The target was thioredoxin from Mammaliicoccus.

Target sequence: MKIIDSFDKLNEKIDAHAFTLIYVSSENCSVCKADHPIVQKMTEDYQIPAYEIVADQVPEAVGQLNLFTSPVVLLYYNQKEVHRQARIIDFDELQYRIEQITNL

Starting minibinder sequence: NMLKYRVRAAFGDFQNELRENGYGDLVDDEDDDVEEDISLREFNKLFANRDGALMTDPEERRRYFRRLFKLFRKFYRRVLAQ

Here is the predicted structure of the unmutated complex.
Amino acid sequence: MKIIDSFDKLNEKIDAHAFTLIYVSSENCSVCKADHPIVQKMTEDYQIPAYEIVADQVPEAVGQLNLFTSPVVLLYYNQKEVHRQARIIDFDELQYRIEQITNL
Amino acid sequence: NMLKYRVRAAFGDFQNELRENGYGDLVDDEDDDVEEDISLREFNKLFANRDGALMTDPEERRRYFRRLFKLFRKFYRRVLAQ
């Protein structure tokens, strides 16, 4: 996943695609490191534009998106947040939500 | 398997966060039952919610984190026992 280093750039990516996944990590997050390859593979399998924010590096995104823990997975459809999971990602539910959205 | 490793990592991270933010005594608390076991979906809703971050009363915030830690510990223990 490409790391985005500003909230303005993140919004540009969300605006550029009908469907986007945002992965939010932090520097001292063991589960973020474990989950990263799982999220990466899922986005590749479904061909979803996906971007990473390292919360420590992008404080404006933390405030604007209410990011109080990590990891967070956000799904955006038509520039609107339609799904959010935090801390322990349920990948079966994430896959199901992605499939629902891709069948719209 | 992968769920066990990820839950162990997430629980360890949460323990460290509590210690770093002045709640280390909650991590060492051996006494207390939570009334119910929660699903992974319910767990996600709790952690996606930021109710604790909006609490300005230190005693309310402490009770909130105490409850959250005990729910996480019970969920963690259940996952590891499977």

All structures and outcomes described here were computed predictions, and none was measured in an experiment.

## Design 1: G52V

The swap G52V replaced Gly52, a residue in the binder's fourth helix that had no consistent contact with the target. After this swap, the binder was predicted to bind more tightly than the starting sequence, and the variant became the parent sequence for further swaps.

Val52 lay against the target's Phe68, probably giving the ring a nonpolar surface that glycine could not supply. The binder's Phe47 also gained contact with Phe68 and Thr69, while its Arg50 left Phe68. Farther away, its Ala10 formed a backbone hydrogen bond to the target's Arg87.

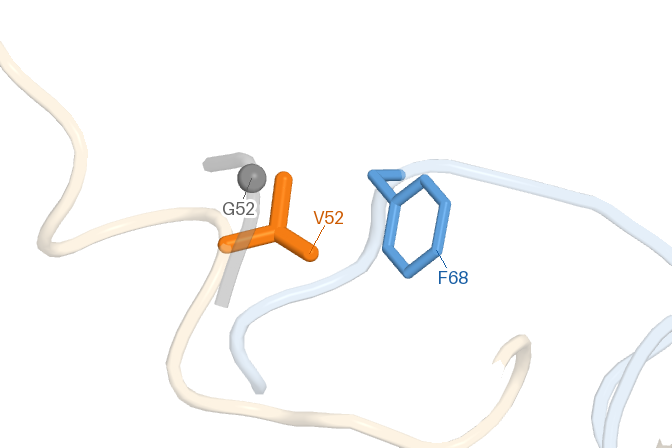
G52V is shown beside the target's Phe68, with the old binder laid onto the new pose, the old residue gray, the new one orange and the target's residues blue. Throughout, dashed lines are the polar contacts of just the one model drawn; the text follows the consensus of the predictions, so the two can differ.

## Design 2: A10F

Ala10, in the binder's first helix, touched the target's Val31 and Ile88 in addition to its backbone bond with Arg87. Following A10F, predicted affinity fell far below that of the parent sequence, which was retained.

The variant could not be placed on the target with confidence. A phenyl ring was probably too large for a site that had held only a methyl group.

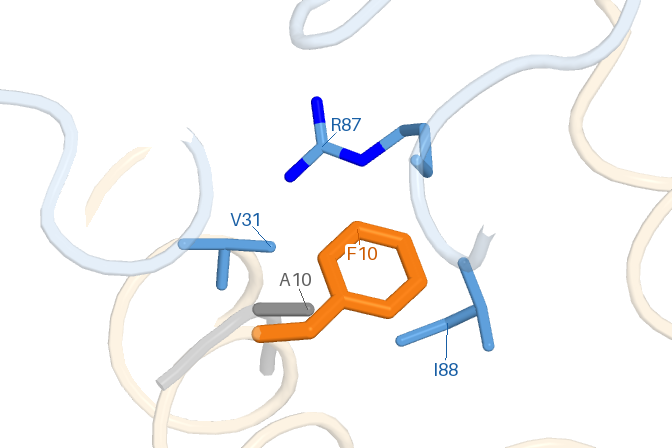
A10F is shown with the target's Val31, Arg87 and Ile88.

## Design 3: A9L and Y64F

This design combined A9L in the first helix with Y64F in the fifth. Ala9 had rested against the target's Ser30 and Val31, whereas Tyr64 had no regular partner on the target. The variant's modelled binding was stronger than that of the parent sequence, and both swaps were carried forward.

Leu9 kept alanine's partners, and Phe64 met the target's Phe68. Either could have buried more nonpolar surface, but this design alone could not separate their contributions.

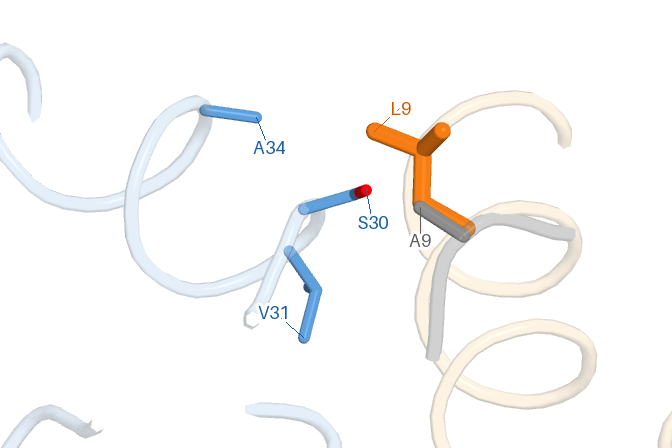
A9L is shown with the target's Ser30, Val31 and Ala34.

## Design 4: R6K and A53Q

The swaps R6K and A53Q were made together. The binder's Arg6, in the first helix, had formed a salt bridge with Asp35, hydrogen-bonded to the Ile89 backbone and leaned on Phe91. Ala53, in the fourth helix, had touched the target's Asn66. After these swaps, the binder was expected to bind more loosely, and neither was kept.

Lys6 preserved both polar interactions but touched the target's Val31 in place of Phe91. Gln53 stayed against Asn66 and added hydrogen bonds to the target backbone at Val62 and Leu67. Meanwhile, the binder's Phe72 lost contact with Arg87, and its Phe75 with Ile88. Lost packing may have outweighed the new bonds, although neither swap could be singled out.

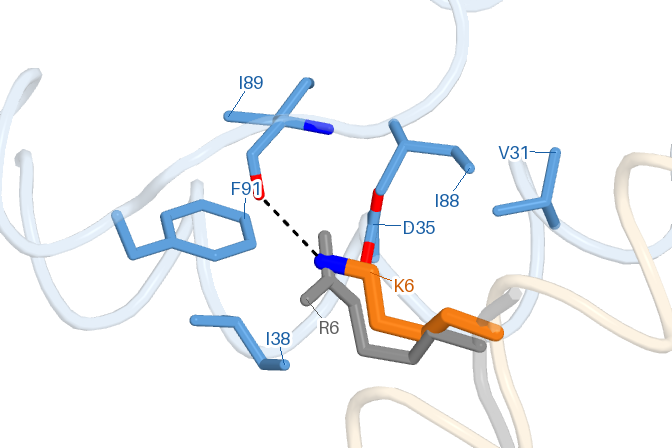
R6K is shown among target residues including Val31, Asp35, Ile89 and Phe91.

## Design 5: L9G

L9G removed the side chain of Leu9, which had covered the target's Ser30 and Val31. Computed affinity decreased relative to the parent sequence, so leucine stayed.

Gly9 only grazed Ser30. The loss of packing offered a likely explanation, and glycine's flexibility may also have made the first helix less stable.

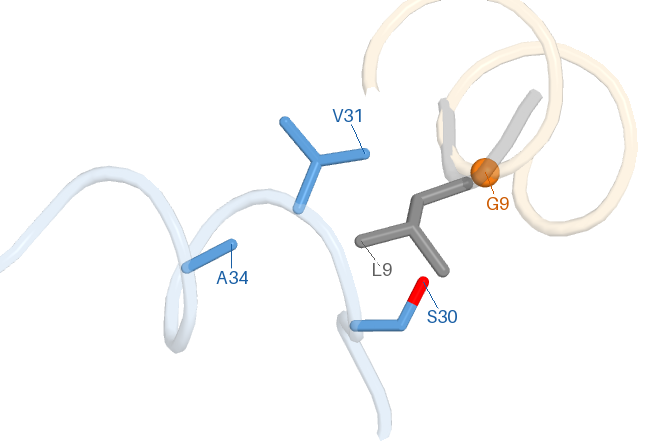
L9G is shown beside the target's Ser30, Val31 and Ala34.

## Design 6: V52I

V52I added one carbon to the binder's Val52, which had lain against the target's Phe68. This variant's predicted binding was weaker than that of the parent sequence, and valine was retained.

Ile52 still reached Phe68, but the binder's Phe64 no longer did, and its Asn44 lost a hydrogen bond to the Ala86 backbone. The longer branch may have crowded the side chains sharing the target's ring.

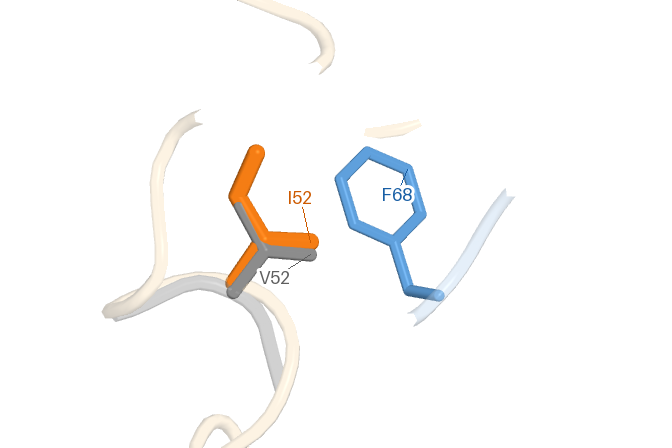
V52I is shown with the target's Phe68.

## Design 7: F14G

F14G removed an aromatic ring from the first helix, where Phe14 had rested on the target's Arg87. After the swap, the binder was predicted to bind about as before, and the parent sequence was left unchanged.

Gly14 made only marginal contact with Arg87, while the binder's Ala10 gained packing against that residue. The ring appeared dispensable, perhaps because several other binder residues also engaged the arginine.

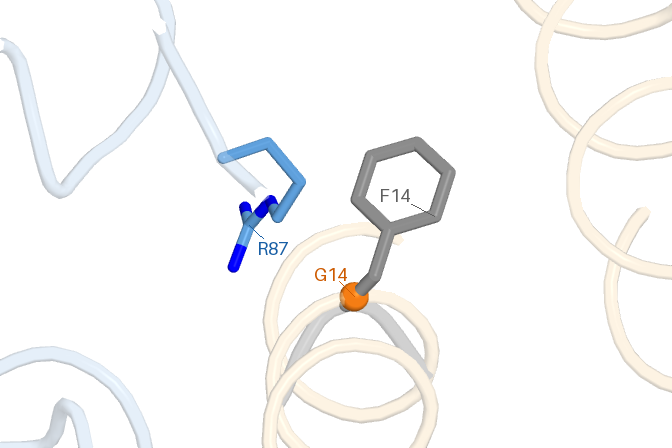
F14G is shown with the target's Arg87.

## Design 8: F43L

Phe43, in the binder's third helix, had contacted the target's Arg87 and Ile88. Following F43L, modelled affinity increased over that of the parent sequence, and the swap was carried forward.

Leu43 only brushed Ile88, and the binder's Phe14 lost its packing against Arg87. These reduced contacts did not explain the gain. A smaller side chain might have let the helices settle more comfortably around the target loop, but that remained conjecture.

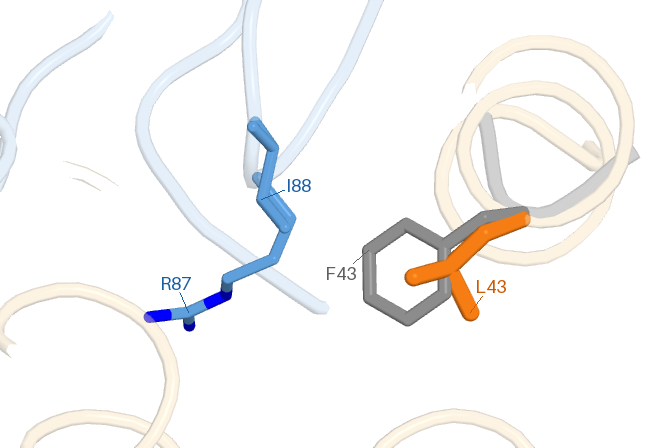
F43L is shown beside the target's Arg87 and Ile88.

## Design 9: R41K and F72W

This design paired R41K in the third helix with F72W in the fifth. Arg41 had formed a salt bridge with the target's Glu93, and Phe72 had lain against the target's Arg87 and Ile88. The variant's computed binding was far weaker than that of the parent sequence, and both swaps were discarded.

Lys41 scarcely reached Glu93. Trp72 kept both partners, but the binder's Leu68 lost contact with Phe68, and its Phe75 with Ile88. The missing salt bridge, crowding by the larger indole ring, or both could have been responsible.

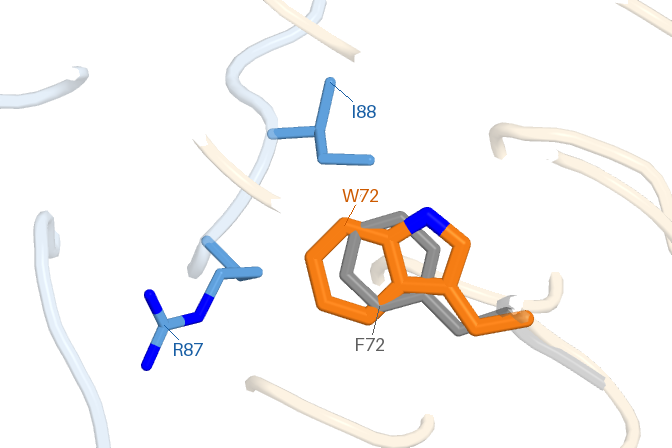
F72W is shown with the target's Arg87 and Ile88.

## Design 10: F47Y

F47Y added a hydroxyl group to Phe47, a third-helix residue that touched the target's Phe68, Thr69, Ala86 and Arg87. After this swap, the binder was expected to bind much as before, and the parent sequence kept phenylalanine.

Tyr47 had the same partners, which suggested that the ring supplied the useful packing and the hydroxyl added little. Elsewhere, the binder's Ala10 gained packing with Arg87, while its Leu68 parted from Phe68.

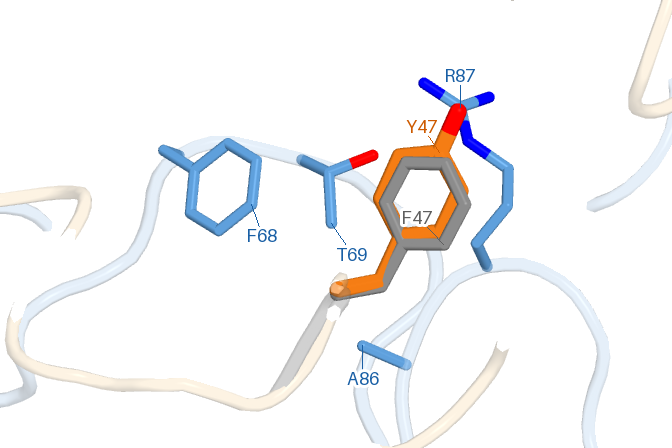
F47Y is shown among the target's Phe68, Thr69, Ala86 and Arg87.

## Design 11: F64Y

F64Y restored the starting residue at binder position 64, where phenylalanine had contacted the target's Phe68. Predicted affinity was roughly maintained, and the parent sequence stood.

Tyr64 made only glancing contact with Phe68, so close packing from this position seemed to matter little. By inference, A9L was the likelier source of the gain in design 3, although the reversal was made in a binder that also carried F43L.

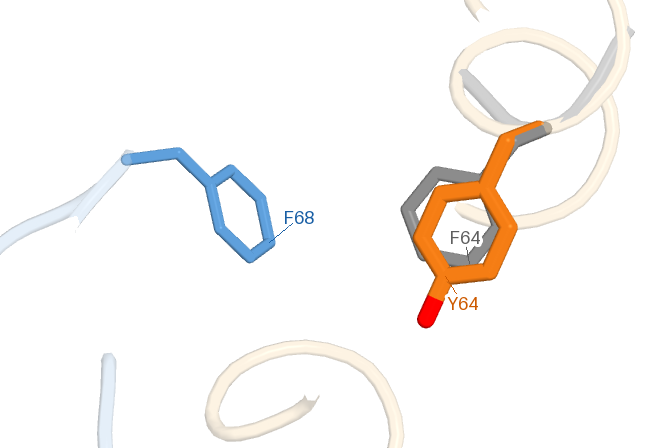
F64Y is shown beside the target's Phe68.

## Design 12: Y5G and F72M

Y5G and F72M were introduced together. Tyr5, in the first helix, had only skimmed the target's Ala34, while Phe72 had contacted the target's Arg87 and Ile88. This variant's modelled binding was on par with that of the parent sequence, and neither swap was adopted.

Gly5 had no lasting target contact, and Met72 kept both of phenylalanine's partners. A flexible nonpolar chain could apparently stand in for the ring, though opposing effects of the two swaps could not be excluded.

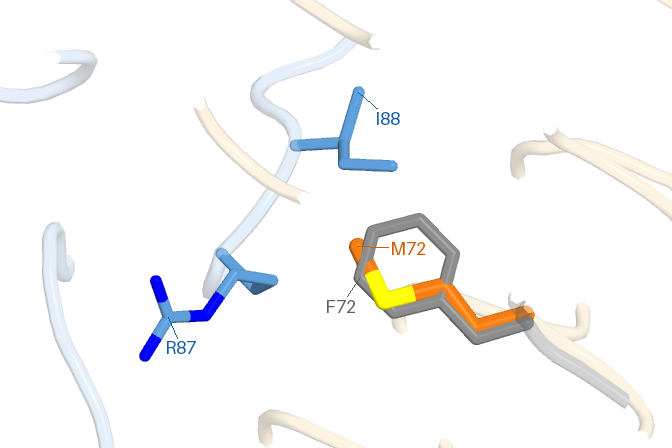
F72M is shown with the target's Arg87 and Ile88.

## Design 13: A10S

A10S placed a hydroxyl group on Ala10, which in the parent sequence touched the target's Val31 and made a backbone hydrogen bond to Arg87. After the swap, the binder was predicted to bind far more loosely, and alanine was retained.

The binder shifted on the target, leaving Ser10 without a stable contact. Its Arg6 lost the salt bridge to Asp35, its Val7 left Ile88, and its Asp13 left Cys29. Because serine is small, the cost of burying a polar group beside nonpolar surface was a more plausible cause than bulk alone.

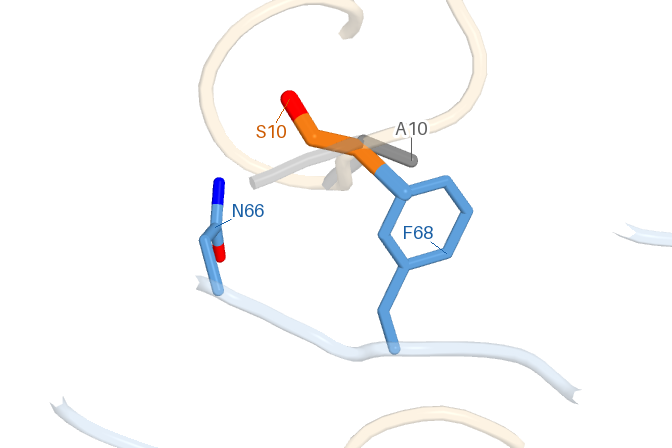
A10S is shown with the old binder laid onto the new pose and the target's Asn66 and Phe68 drawn.

## Design 14: R6K and A48M

Here R6K was combined with A48M in the third helix. Arg6 had engaged the target's Asp35, Ile89 and Phe91, and Ala48 had sat against the target's Arg84 and Gln85. Computed affinity decreased sharply relative to the parent sequence, and both swaps were dropped.

Lys6 again kept the salt bridge and hydrogen bond but lost Phe91, while Met48 kept alanine's partners. The binder also lost the hydrogen bond from its Asn44 to Gln85, and the packing of its Val7 with Ile88 and its Arg50 with Arg84. Methionine may have pushed its neighbors out of place. Both designs containing Lys6 fared worse, which cast suspicion on lysine, but R6K was never tested alone.

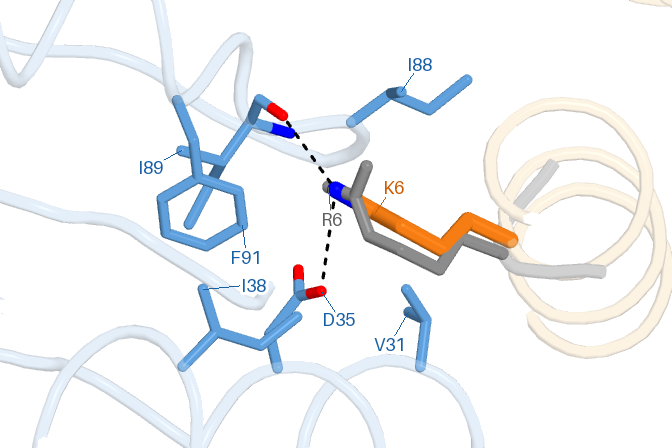
R6K is shown with target residues including Asp35, Ile88, Ile89 and Phe91.

## Design 15: A10Q

A10Q put a long polar side chain in place of Ala10, next to the target's Val31 and Arg87. The variant's predicted binding was far weaker than that of the parent sequence, which remained in place.

Gln10 touched the target's Val31, Arg87 and Ile88 and made additional hydrogen bonds to Arg87. However, the binder's Leu9 lost contact with Ser30, and its Asp13 lost both Cys29 and a hydrogen bond to the Ser30 backbone. Glutamine probably made its own contacts at the expense of the close fit of the first helix.

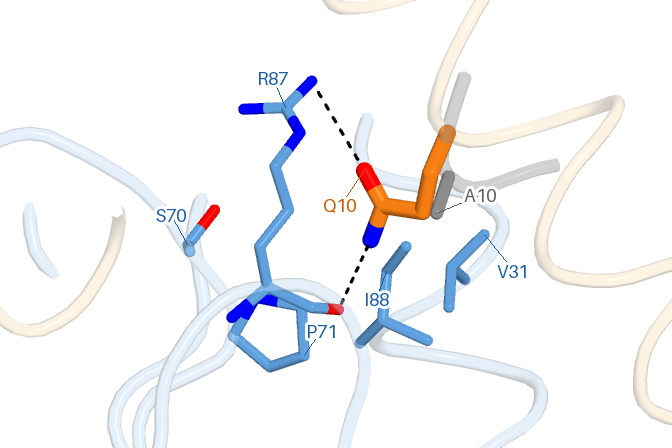
A10Q is shown among target residues including Val31, Arg87 and Ile88.

## Design 16: L9H

L9H substituted an imidazole ring for the branched chain of Leu9, which had rested on the target's Ser30 and Val31. After this swap, the binder was expected to bind more loosely, and leucine was kept.

His9 contacted both residues and added a hydrogen bond to Ser30. That bond may not have repaid the cost of removing water from a polar ring. Together with the glycine variant, this suggested a preference for nonpolar bulk at position 9.

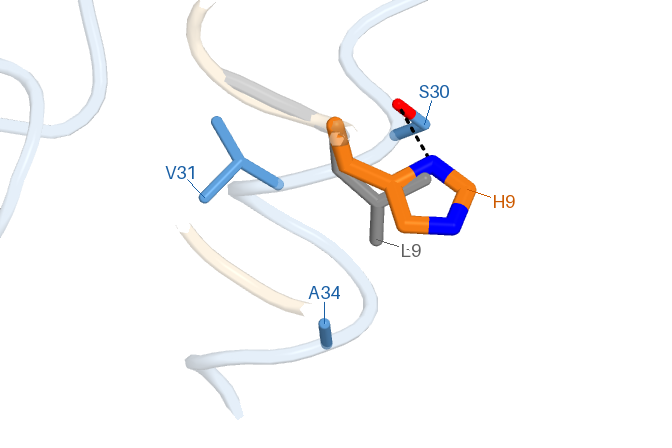
L9H is shown with the target's Ser30, Val31 and Ala34.

## What the predictions favored

The best sequence overall was design 8, which carried A9L, F43L, G52V and Y64F. Its predicted binding was far stronger than that of the starting sequence, and its interface was modelled with confidence.

Final sequence: NMLKYRVRLAFGDFQNELRENGYGDLVDDEDDDVEEDISLRELNKLFANRDVALMTDPEERRRFFRRLFKLFRKFYRRVLAQ

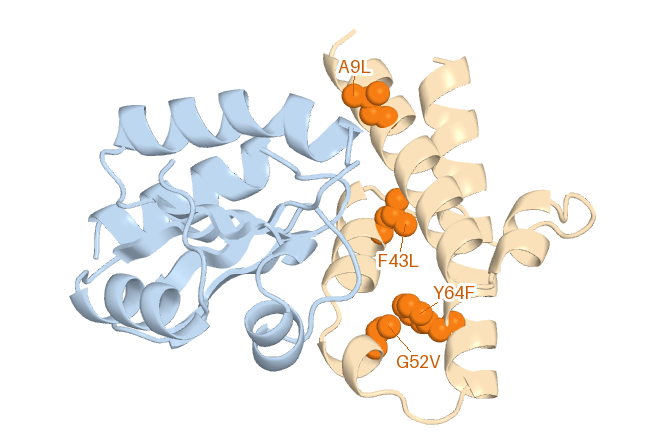
The whole final complex is shown with the target pale blue, the binder pale orange and the side chains that differ from the start as orange spheres.

On the binder's first helix, the predictions favored leucine at position 9, over the target's Ser30 and Val31, and alanine at position 10, where phenylalanine, serine and glutamine were all heavily penalized. Arginine was the safer residue at position 6, combining a salt bridge to the target's Asp35 with packing against Phe91. The binder's Asp13 hydrogen-bonded to Ser30 and Val31, and its Glu17 paired with Arg87, although neither position was varied.

Around the target's Phe68, the predictions favored valine over glycine or isoleucine at binder position 52, and accepted either phenylalanine or tyrosine at 47 and 64. Near the target's Arg87 and Ile88, they preferred leucine to phenylalanine at binder position 43 and appeared to accept phenylalanine or methionine at 72. The binder's Asn44, also never varied, bonded to the target backbone there, and its Arg41 paired with Glu93.

The swaps to avoid were those that added bulk or polarity at position 10, or stripped the nonpolar side chain from position 9. Lysine at 6 or 41, methionine at 48, glutamine at 53 and tryptophan at 72 were suspect only on the evidence of paired swaps. Overall, the predictions favored nonpolar side chains sized to their sites over extra hydrogen bonds.